Scientist: How does a small helical binder hold on to strands and loops where greasy side chains lie among charges and exposed backbone? That is the problem at this site on an invasion associated locus B family protein from Piscirickettsiaceae.

The target sequence is: MTRLLHPLLFSLGLMLVHPAWSQNPLPASNAGNQGNPPQSQQHGDWLEVCVQQNGQTRCQAQQTLQRKTQQGAMRMLQVTVSQDAQGNLGLQLITPLGVNVASGLLLKVDEGKEYQIPFLTCLQDGCLGIHKLDAALLGAMKAGNTAKVAFRPFNQKKPLVINVSLKGFTAAIQKVE

The starting minibinder, 71 residues long, is: MDEEAKERLRRIGRAAGLDLEGLVEKLSVEEVIFAADYFAQNPDLSPEQREAYRRFLEKFADELRELLRSE

In silico complex, binder last:
């Protein structure tokens, strides 16, 4: 009675309905989709990542900065530019875990204005800072060469400075802005 | 962000099931909305947490737009 195939047949049927994922992947930074990469295109040092969601195309631009270690590449910073549902353009900075949270992040494009960006939270993927991308900062990033991002590893006096290339930035955000 | 805007966001947050105190002390209105959109889609959060952020963005969209205009 309880050994009959009813439970197995229903379970197997549900597992066969996943082919749609290959056609509408979520963005890699937000989707958590490990098996089906979104549509992407490299623009200089920036990666444009686009997905179709509910019949709409949503795009973001990102750069992942890594350092070689004995165990392979370690992500030191991910920079993402995206638009929210209200049309606001924003910058997301993800550092490794193990940072001085109280000191936050510093952002500067070339020799321009310094932006102080607080850490909001640390999740499994790293520690998050968010800043709006207003006309002044957006213009600086489109015209500039390097965005410097600084943060302090835990228990270290010296900040770590990551140089984010702006080569290809303008092209990468055309469908984002 | 002035104290009136912070209190309005706290109120909207509570209505959606969120405690936004940490966000409103650090961010502008625009940045709170941007962060909520990011959290609504973040797989590191539970389904219940993501739904609360989605509710904040969708159910209160008109009030959030008004706050953006006054910022």
């Amino acid at each position: 009675m309880t050994r009959l195939l009813h439970p197995l047949l229903f379970s197997l049927g549900l597992m066969l309905v996943h082919p749609a994922w290959s056609q509408n992947p979520l963005p890699a930074s937000n989707a958590g989709n490990q098996g089906n990469p979104p549509q992407s295109q490299q623009h200089g040092d920036w990666l444009e990542v686009c997905v179709q969601q509910n019949g709409q195309t949503r795009c973001q631009a990102q750069q992942t900065l890594q350092r070689k270690t004995q165990q392979g590449a370690m992500r030191m910073l991910q920079v993402t530019v995206s638009q929210d549902a209200q049309g606001n353009l924003g910058l997301q900075l993800i550092t490794p875990l193990g940072v001085n949270v109280a000191s936050g992040l510093l952002l500067k494009v070339d020799e321009g204005k310094e932006y102080q960006i607080p850490f909001l939270t640390c999740l499994q993927d790293g520690c998050l800072g968010i800043h709006k991308l207003d006309a002044a900062l957006l213009g600086a990033m489109k015209a500039g060469n390097t965005a410097k991002v600084a943060f302090r590893p835990f228990n270290q006096k010296k900040p770590l400075v990551i140089n984010v290339s702006l080569k290809g930035f303008t092209a990468a955000i055309q469908k984002v802005e | 962000m002035d104290e009136e805007a912070k209190e309005r966001l706290r109120r909207i947050g509570r209505a959606a099931g969120l405690d936004l105190e940490g966000l409103v002390e650090k961010l502008s209105v625009e940045e709170v909305i941007f962060a909520a959109d990011y959290f609504a889609q973040n797989p590191d959060l539970s389904p219940e947490q993501r739904e609360a952020y989605r509710r904040f963005l969708e159910k209160f969209a008109d009030e959030l737009r008004e706050l953006l205009r006054s910022e």

Colleague: It has to cover nonpolar surface while giving partners to any polar groups it buries. Every structure and effect we discuss is computed, and none is measured in a lab.

Scientist: The start is our working design. What about F to L at position 34 and D to T at position 44?

Colleague: F34 lies against target D84, G90, Q92 and I130, while D44 hydrogen-bonds to the backbone of target Q124 and D125. Computed binding goes down. L34 misses Q92, T44 loses those hydrogen bonds, and binder K26 lets go of the target, so several losses may contribute.

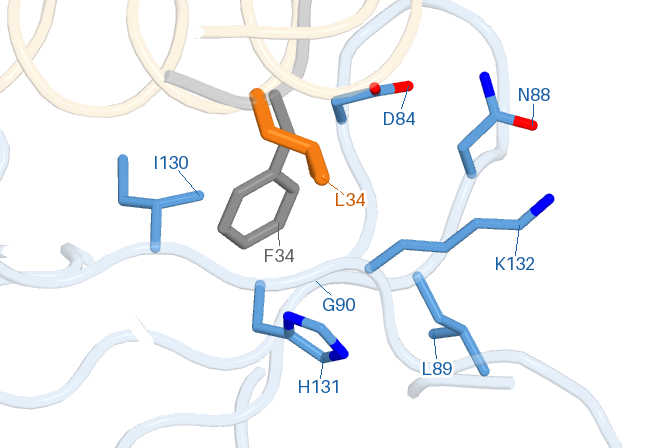
F to L at position 34 near target G90 and I130, with the old side chain gray, the new one orange and target residues blue. Dashes in these pictures mark polar contacts in a single prediction; the text follows the consensus of the predictions, so the two can differ.

Scientist: And S to G at position 28 with F to V at position 34?

Colleague: S28 grazes target K132, and F34 covers the target's strands. The mutant is predicted to bind far worse, with no reliable placement. Valine may be too short, and glycine may loosen the binder's loop.

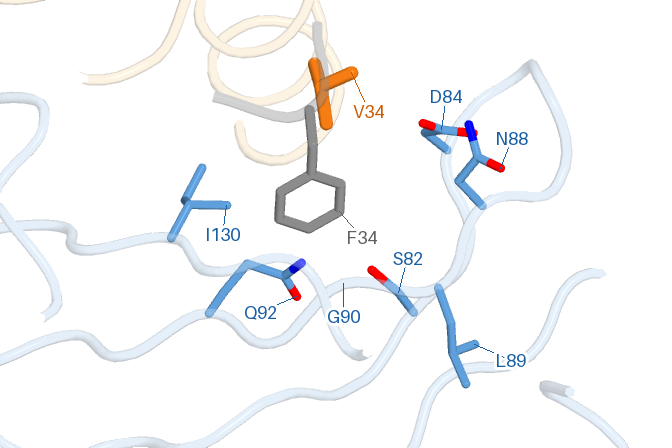
F to V at position 34, with target D84, G90 and I130.

Scientist: Take E to D at position 31, I to R at 33, N to Q at 42 and A to E at 61.

Colleague: E31 hydrogen-bonds to the backbone of target K132, and I33 rests on target Q86. N42 and A61 skim target L123 and Q86, respectively. Computed binding goes down sharply, leaving the pose uncertain. Perhaps aspartate cannot reach that backbone, though no mutation is isolated.

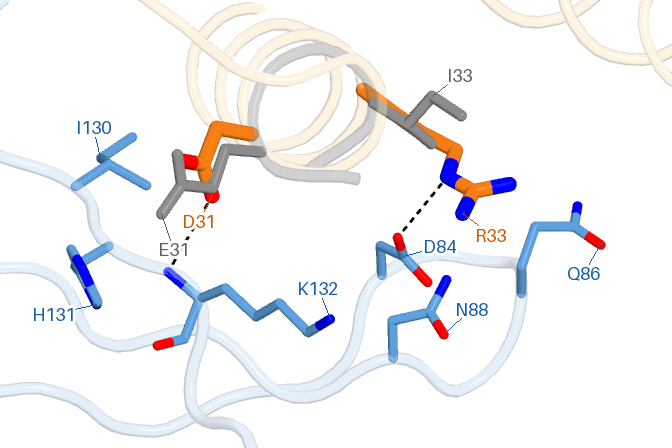
E to D at position 31 and I to R at 33, near target Q86 and K132.

Scientist: What happens with E to V at position 30 and L to F at position 57?

Colleague: E30 meets target N88 and K132, and L57 brushes target Q86. This one is predicted to bind much worse. V30 keeps both neighbors, but F57 has no stable contact, the binder shifts, and its K26 loses a backbone hydrogen bond. Removing the acid beside K132 may contribute.

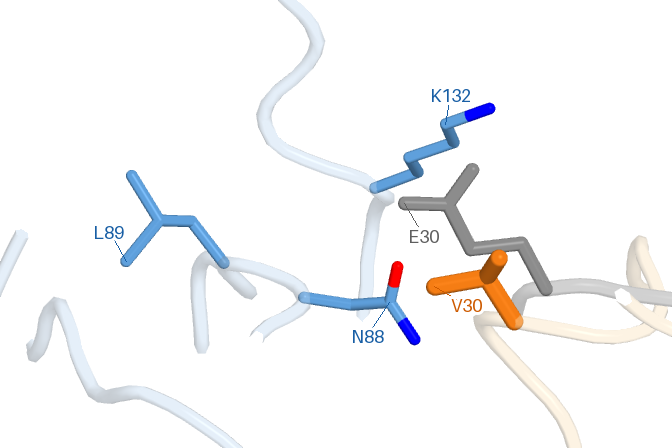
E to V at position 30, beside target N88 and K132.

Scientist: How about K to R at position 26 and D to V at position 44?

Colleague: Both old residues hydrogen-bond to target backbone, K26 at F119 and D44 at Q124 and D125. Computed binding goes far down, and no clear arrangement emerges. One plausible cause is that valine's side chain cannot accept hydrogen bonds.

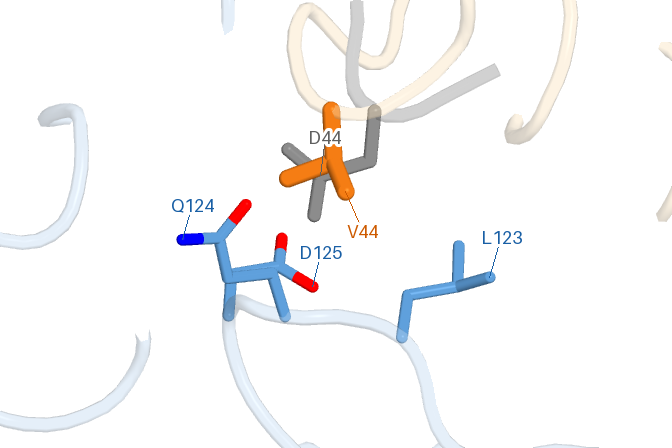
D to V at position 44, with target L123, Q124 and D125.

Scientist: Suppose we make K to F at position 26 and F to Q at position 39.

Colleague: Besides its hydrogen bond, K26 leans on target P118 and L120. F39 covers target T121 and L128. The pair is predicted to bind far worse and cannot be placed with confidence. It probably sacrifices both a polar anchor and nonpolar cover.

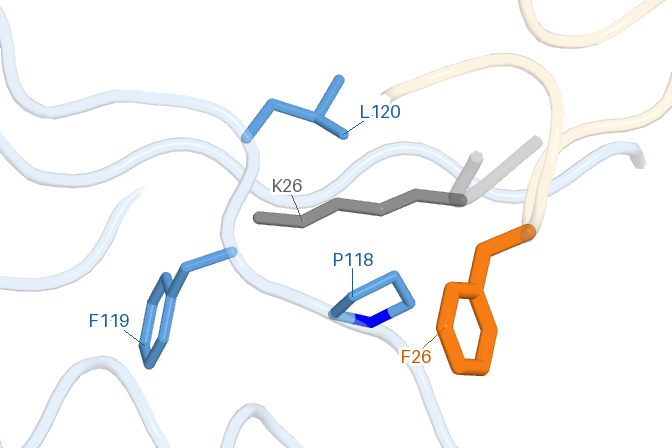
K to F at position 26, overlaid on the earlier pose near target P118, F119 and L120.

Scientist: What of L to I at position 27, F to N at 34 and Y to K at 38?

Colleague: L27 touches target L120, F34 covers target G90 and I130, and Y38 meets target Q92 and L128. Computed binding goes down steeply, without a dependable pose. Losing two rings likely strips away much of the packing.

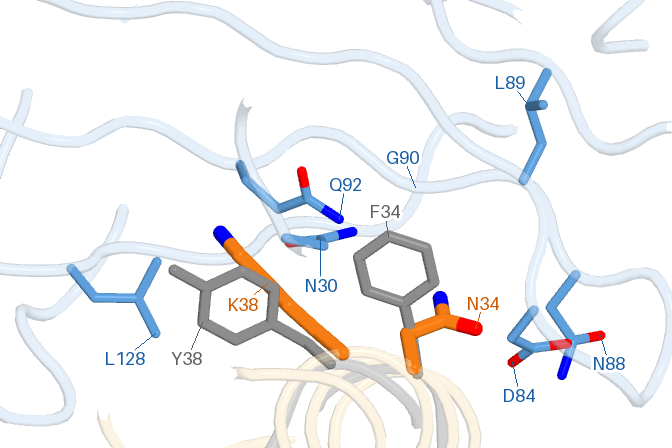
F to N at position 34 and Y to K at 38, overlaid on the earlier pose near target G90, Q92 and L128.

Scientist: And E to D at position 30 with F to Y at position 34?

Colleague: E30 lies beside target N88 and K132, with F34 on the neighboring strand surface. This mutant is predicted to bind better and becomes the working design. D30 forms a salt bridge with K132. Y34 keeps the ring packing and hydrogen-bonds to target S82, Q92 and the G90 backbone. Its hydroxyl seems to satisfy polar groups around the ring, though either mutation could supply the gain.

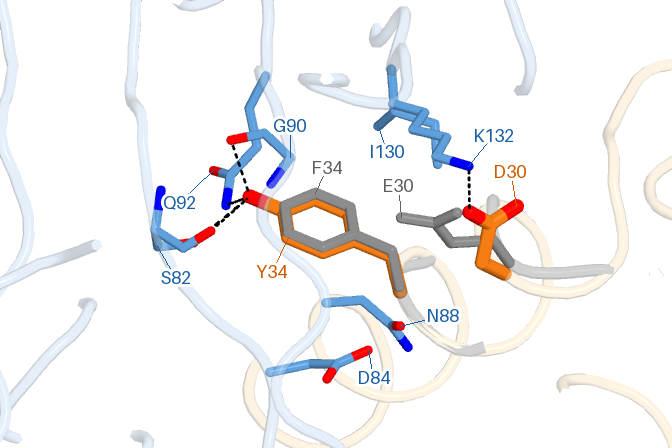
F to Y at position 34 and E to D at 30, with target S82, Q92 and K132.

Scientist: What about D to E at position 30, Y to F at 34 and Q to Y at 41?

Colleague: D30 and Y34 make those polar links, while Q41 has no regular partner. Computed binding goes down. The salt bridge to target K132 and the hydroxyl's bonds vanish, and Y41 finds no partner either. New contacts elsewhere, including binder D37 pairing with target R58, apparently cannot compensate.

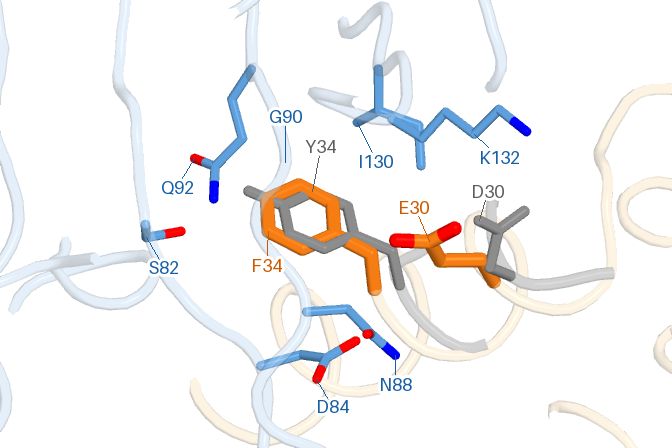
Y to F at position 34 and D to E at 30, with target S82, Q92 and K132.

Scientist: Consider L to Q at position 27, F to L at 39, R to M at 54 and L to K at 57.

Colleague: L27 and F39 cover target L120, T121 and L128. R54 has no lasting contact, and L57 skims target Q86. The result is predicted to bind much worse, its placement unresolved. Thinner cover over the target's leucines may be responsible.

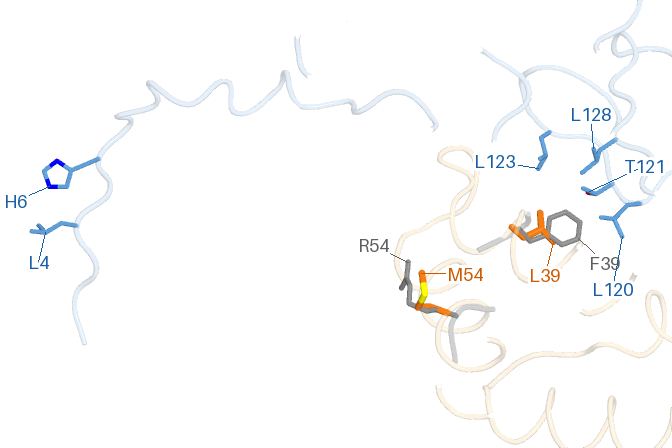
F to L at position 39 and R to M at 54, with target L120, T121 and L128.

Scientist: What follows from A to R at position 15, G to N at 22, L to M at 23 and D to E at 44?

Colleague: A15 and G22 lack stable contacts, L23 touches target L120, and D44 holds the backbone of target Q124 and D125. Computed binding goes up, so all four enter the working design. N22 hydrogen-bonds to the L120 backbone, while R15 and M23 have no consistent partners. E44 keeps the backbone bonds despite the like charge on D125, and binder L45 reaches target L123. The added hydrogen bond may help, but its share is unknown.

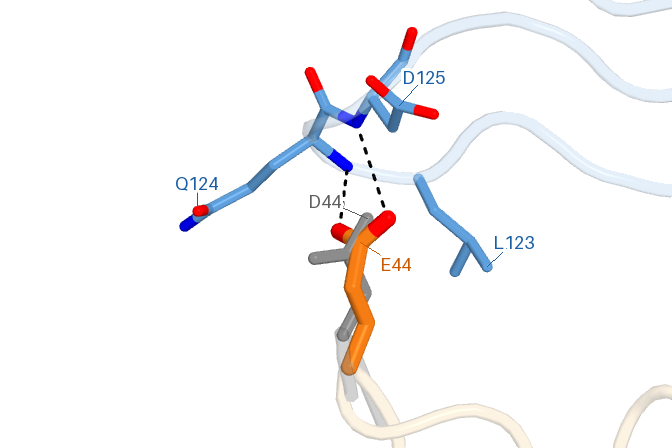
D to E at position 44, beside target L123, Q124 and D125.

Scientist: How do A to V at position 35 and Y to F at position 38 fare?

Colleague: A35 just reaches target L120 and I130, and Y38 rests on target Q92 and L128. Together they are predicted to bind far worse, with no trustworthy pose. Valine may crowd the interface, or the hydroxyl may matter in a way the contacts don't show.

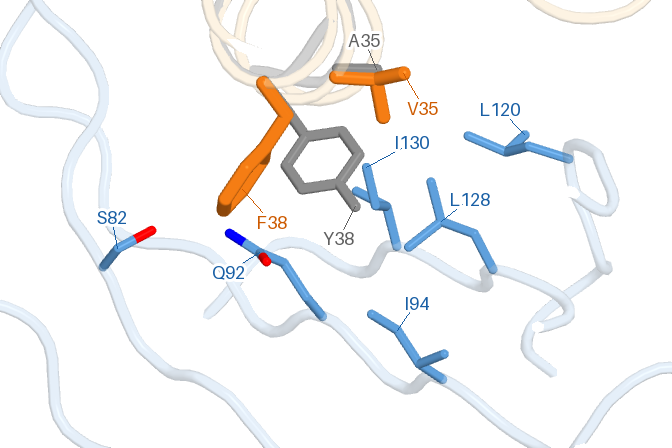
Y to F at position 38 and A to V at 35, overlaid on the earlier pose near target Q92, L128 and I130.

Scientist: And N to Q at position 22, K to A at 26, D to M at 37 and E to Q at 44?

Colleague: N22, K26 and E44 all hydrogen-bond to target backbone, and D37 touches target D84. Computed binding goes down a long way, and the binder has no definite position. Disturbing several anchors together is a likely reason.

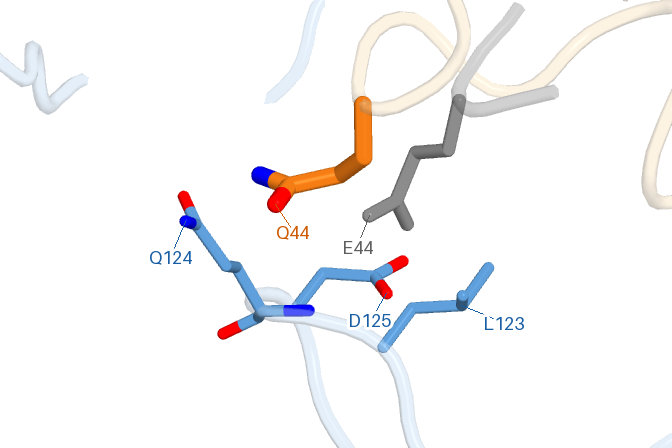
E to Q at position 44, with target L123, Q124 and D125.

Scientist: What about L to V at position 45, A to G at 52 and L to A at 68?

Colleague: Only L45 has a steady contact, with target L123. The mutant is predicted to bind better and is carried forward as the working design. None of the new residues holds the target. Binder I33 gains contact with target Q86, and D30 loses packing against target K132 but keeps its salt bridge. These contacts don't explain the gain.

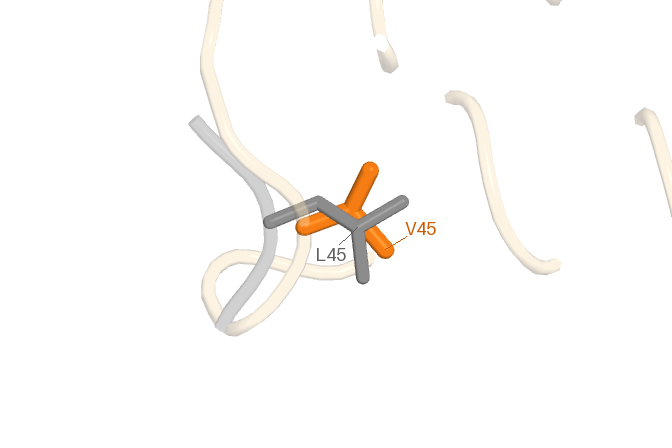
L to V at position 45, with the old binder overlaid on the new pose and no target residue close enough to draw.

Scientist: Take Y to F at position 34, V to L at 45, L to R at 57 and R to E at 65.

Colleague: Y34 hydrogen-bonds to target S82, G90 and Q92. V45 has no firm contact, while L57 and R65 brush target Q86. Computed binding goes down heavily. F34 still packs but loses those bonds, L45 grazes target L123, R57 meets Q86 and E65 has no partner. The missing hydroxyl is again a suspect, though not isolated.

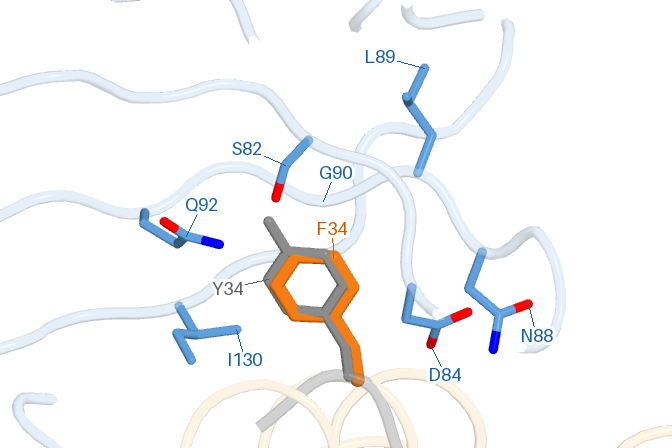
Y to F at position 34, among target S82, G90 and Q92.

Scientist: What happens with N to L at position 22 and Y to R at position 34?

Colleague: N22 bonds to the backbone of target L120, and Y34 combines packing with hydrogen bonds on the strands. This mutant is predicted to bind far worse and lacks a convincing pose. Leucine's side chain cannot hydrogen-bond, and flexible, charged arginine probably replaces the ring poorly.

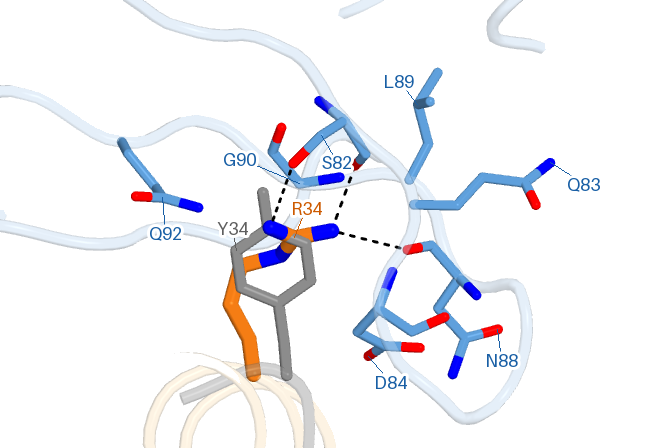
Y to R at position 34, near target S82, D84 and Q92.

Scientist: How about L to V at position 27, D to L at 30 and D to K at 37?

Colleague: L27 touches target L120, D30 pairs with target K132, and D37 lies against target D84. Computed binding goes down greatly, with the geometry in doubt. Lysine might seem suited to D84, but any benefit may be outweighed by removing the acid at 30 and shortening residue 27.

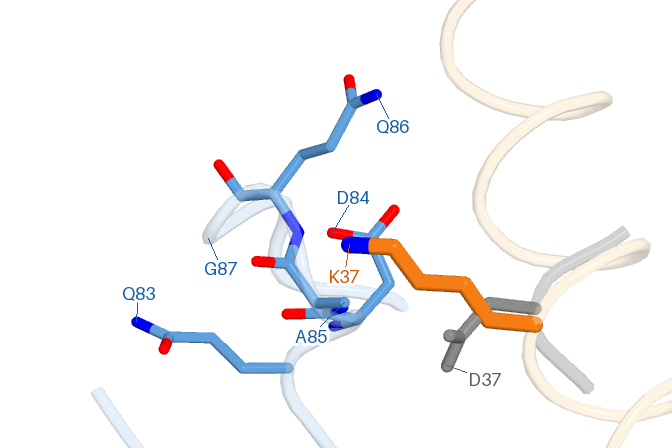
D to K at position 37, overlaid on the earlier pose near target D84 and Q86.

Scientist: And E to K at position 31, F to M at 39, Q to L at 41 and E to I at 44?

Colleague: E31 and E44 hold target backbone, F39 covers target L120, T121 and L128, and Q41 skims target P27. The mutant is predicted to bind much worse, and its contacts are too uncertain to read. K31 may repel target K132, and isoleucine cannot supply glutamate's hydrogen bonds.

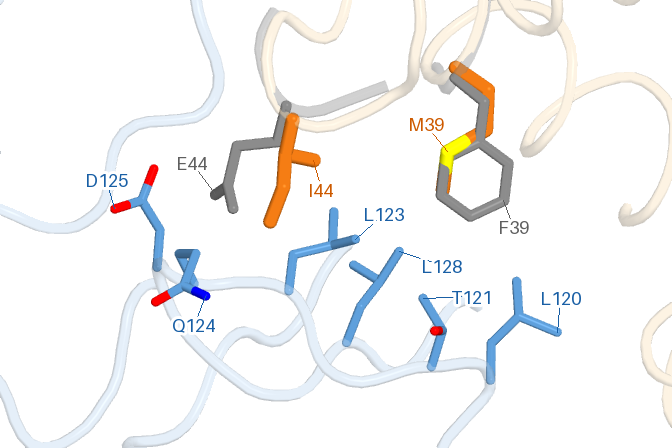
E to I at position 44 and F to M at 39, overlaid on the earlier pose near target Q124, D125 and L128.

Scientist: Which design comes out best overall?

Colleague: The working design with R15, N22, M23, D30, Y34, E44, V45, G52 and A68. It is predicted to bind far better than the start, with a confidently modelled interface.

Its sequence is: MDEEAKERLRRIGRRAGLDLENMVEKLSVDEVIYAADYFAQNPEVSPEQREGYRRFLEKFADELRELARSE

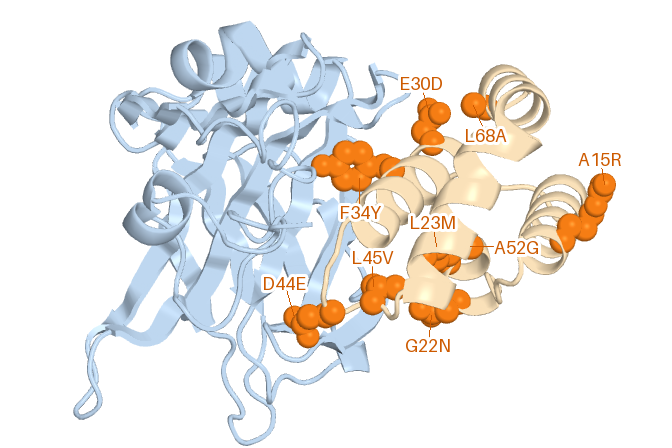
The whole final complex, with the target pale blue, the binder pale orange and side chains that differ from the start as orange spheres.

Scientist: So what does this target want from a binder?

Colleague: The predictions favor an aromatic center. Binder Y34 both packs on the strands and hydrogen-bonds to target S82, G90 and Q92, while binder L27, Y38 and F39 cover target L120 and L128. Around that center, they favor acids at 30 and 31 beside target K132, and side chains that grip exposed target backbone: asparagine at 22, lysine at 26 and an acid at 44.

Because the mutations come in groups, these individual preferences remain inferences. Still, the predictions argue against shrinking or charging the aromatic center, dropping its hydroxyls, or replacing the polar anchors with greasy side chains.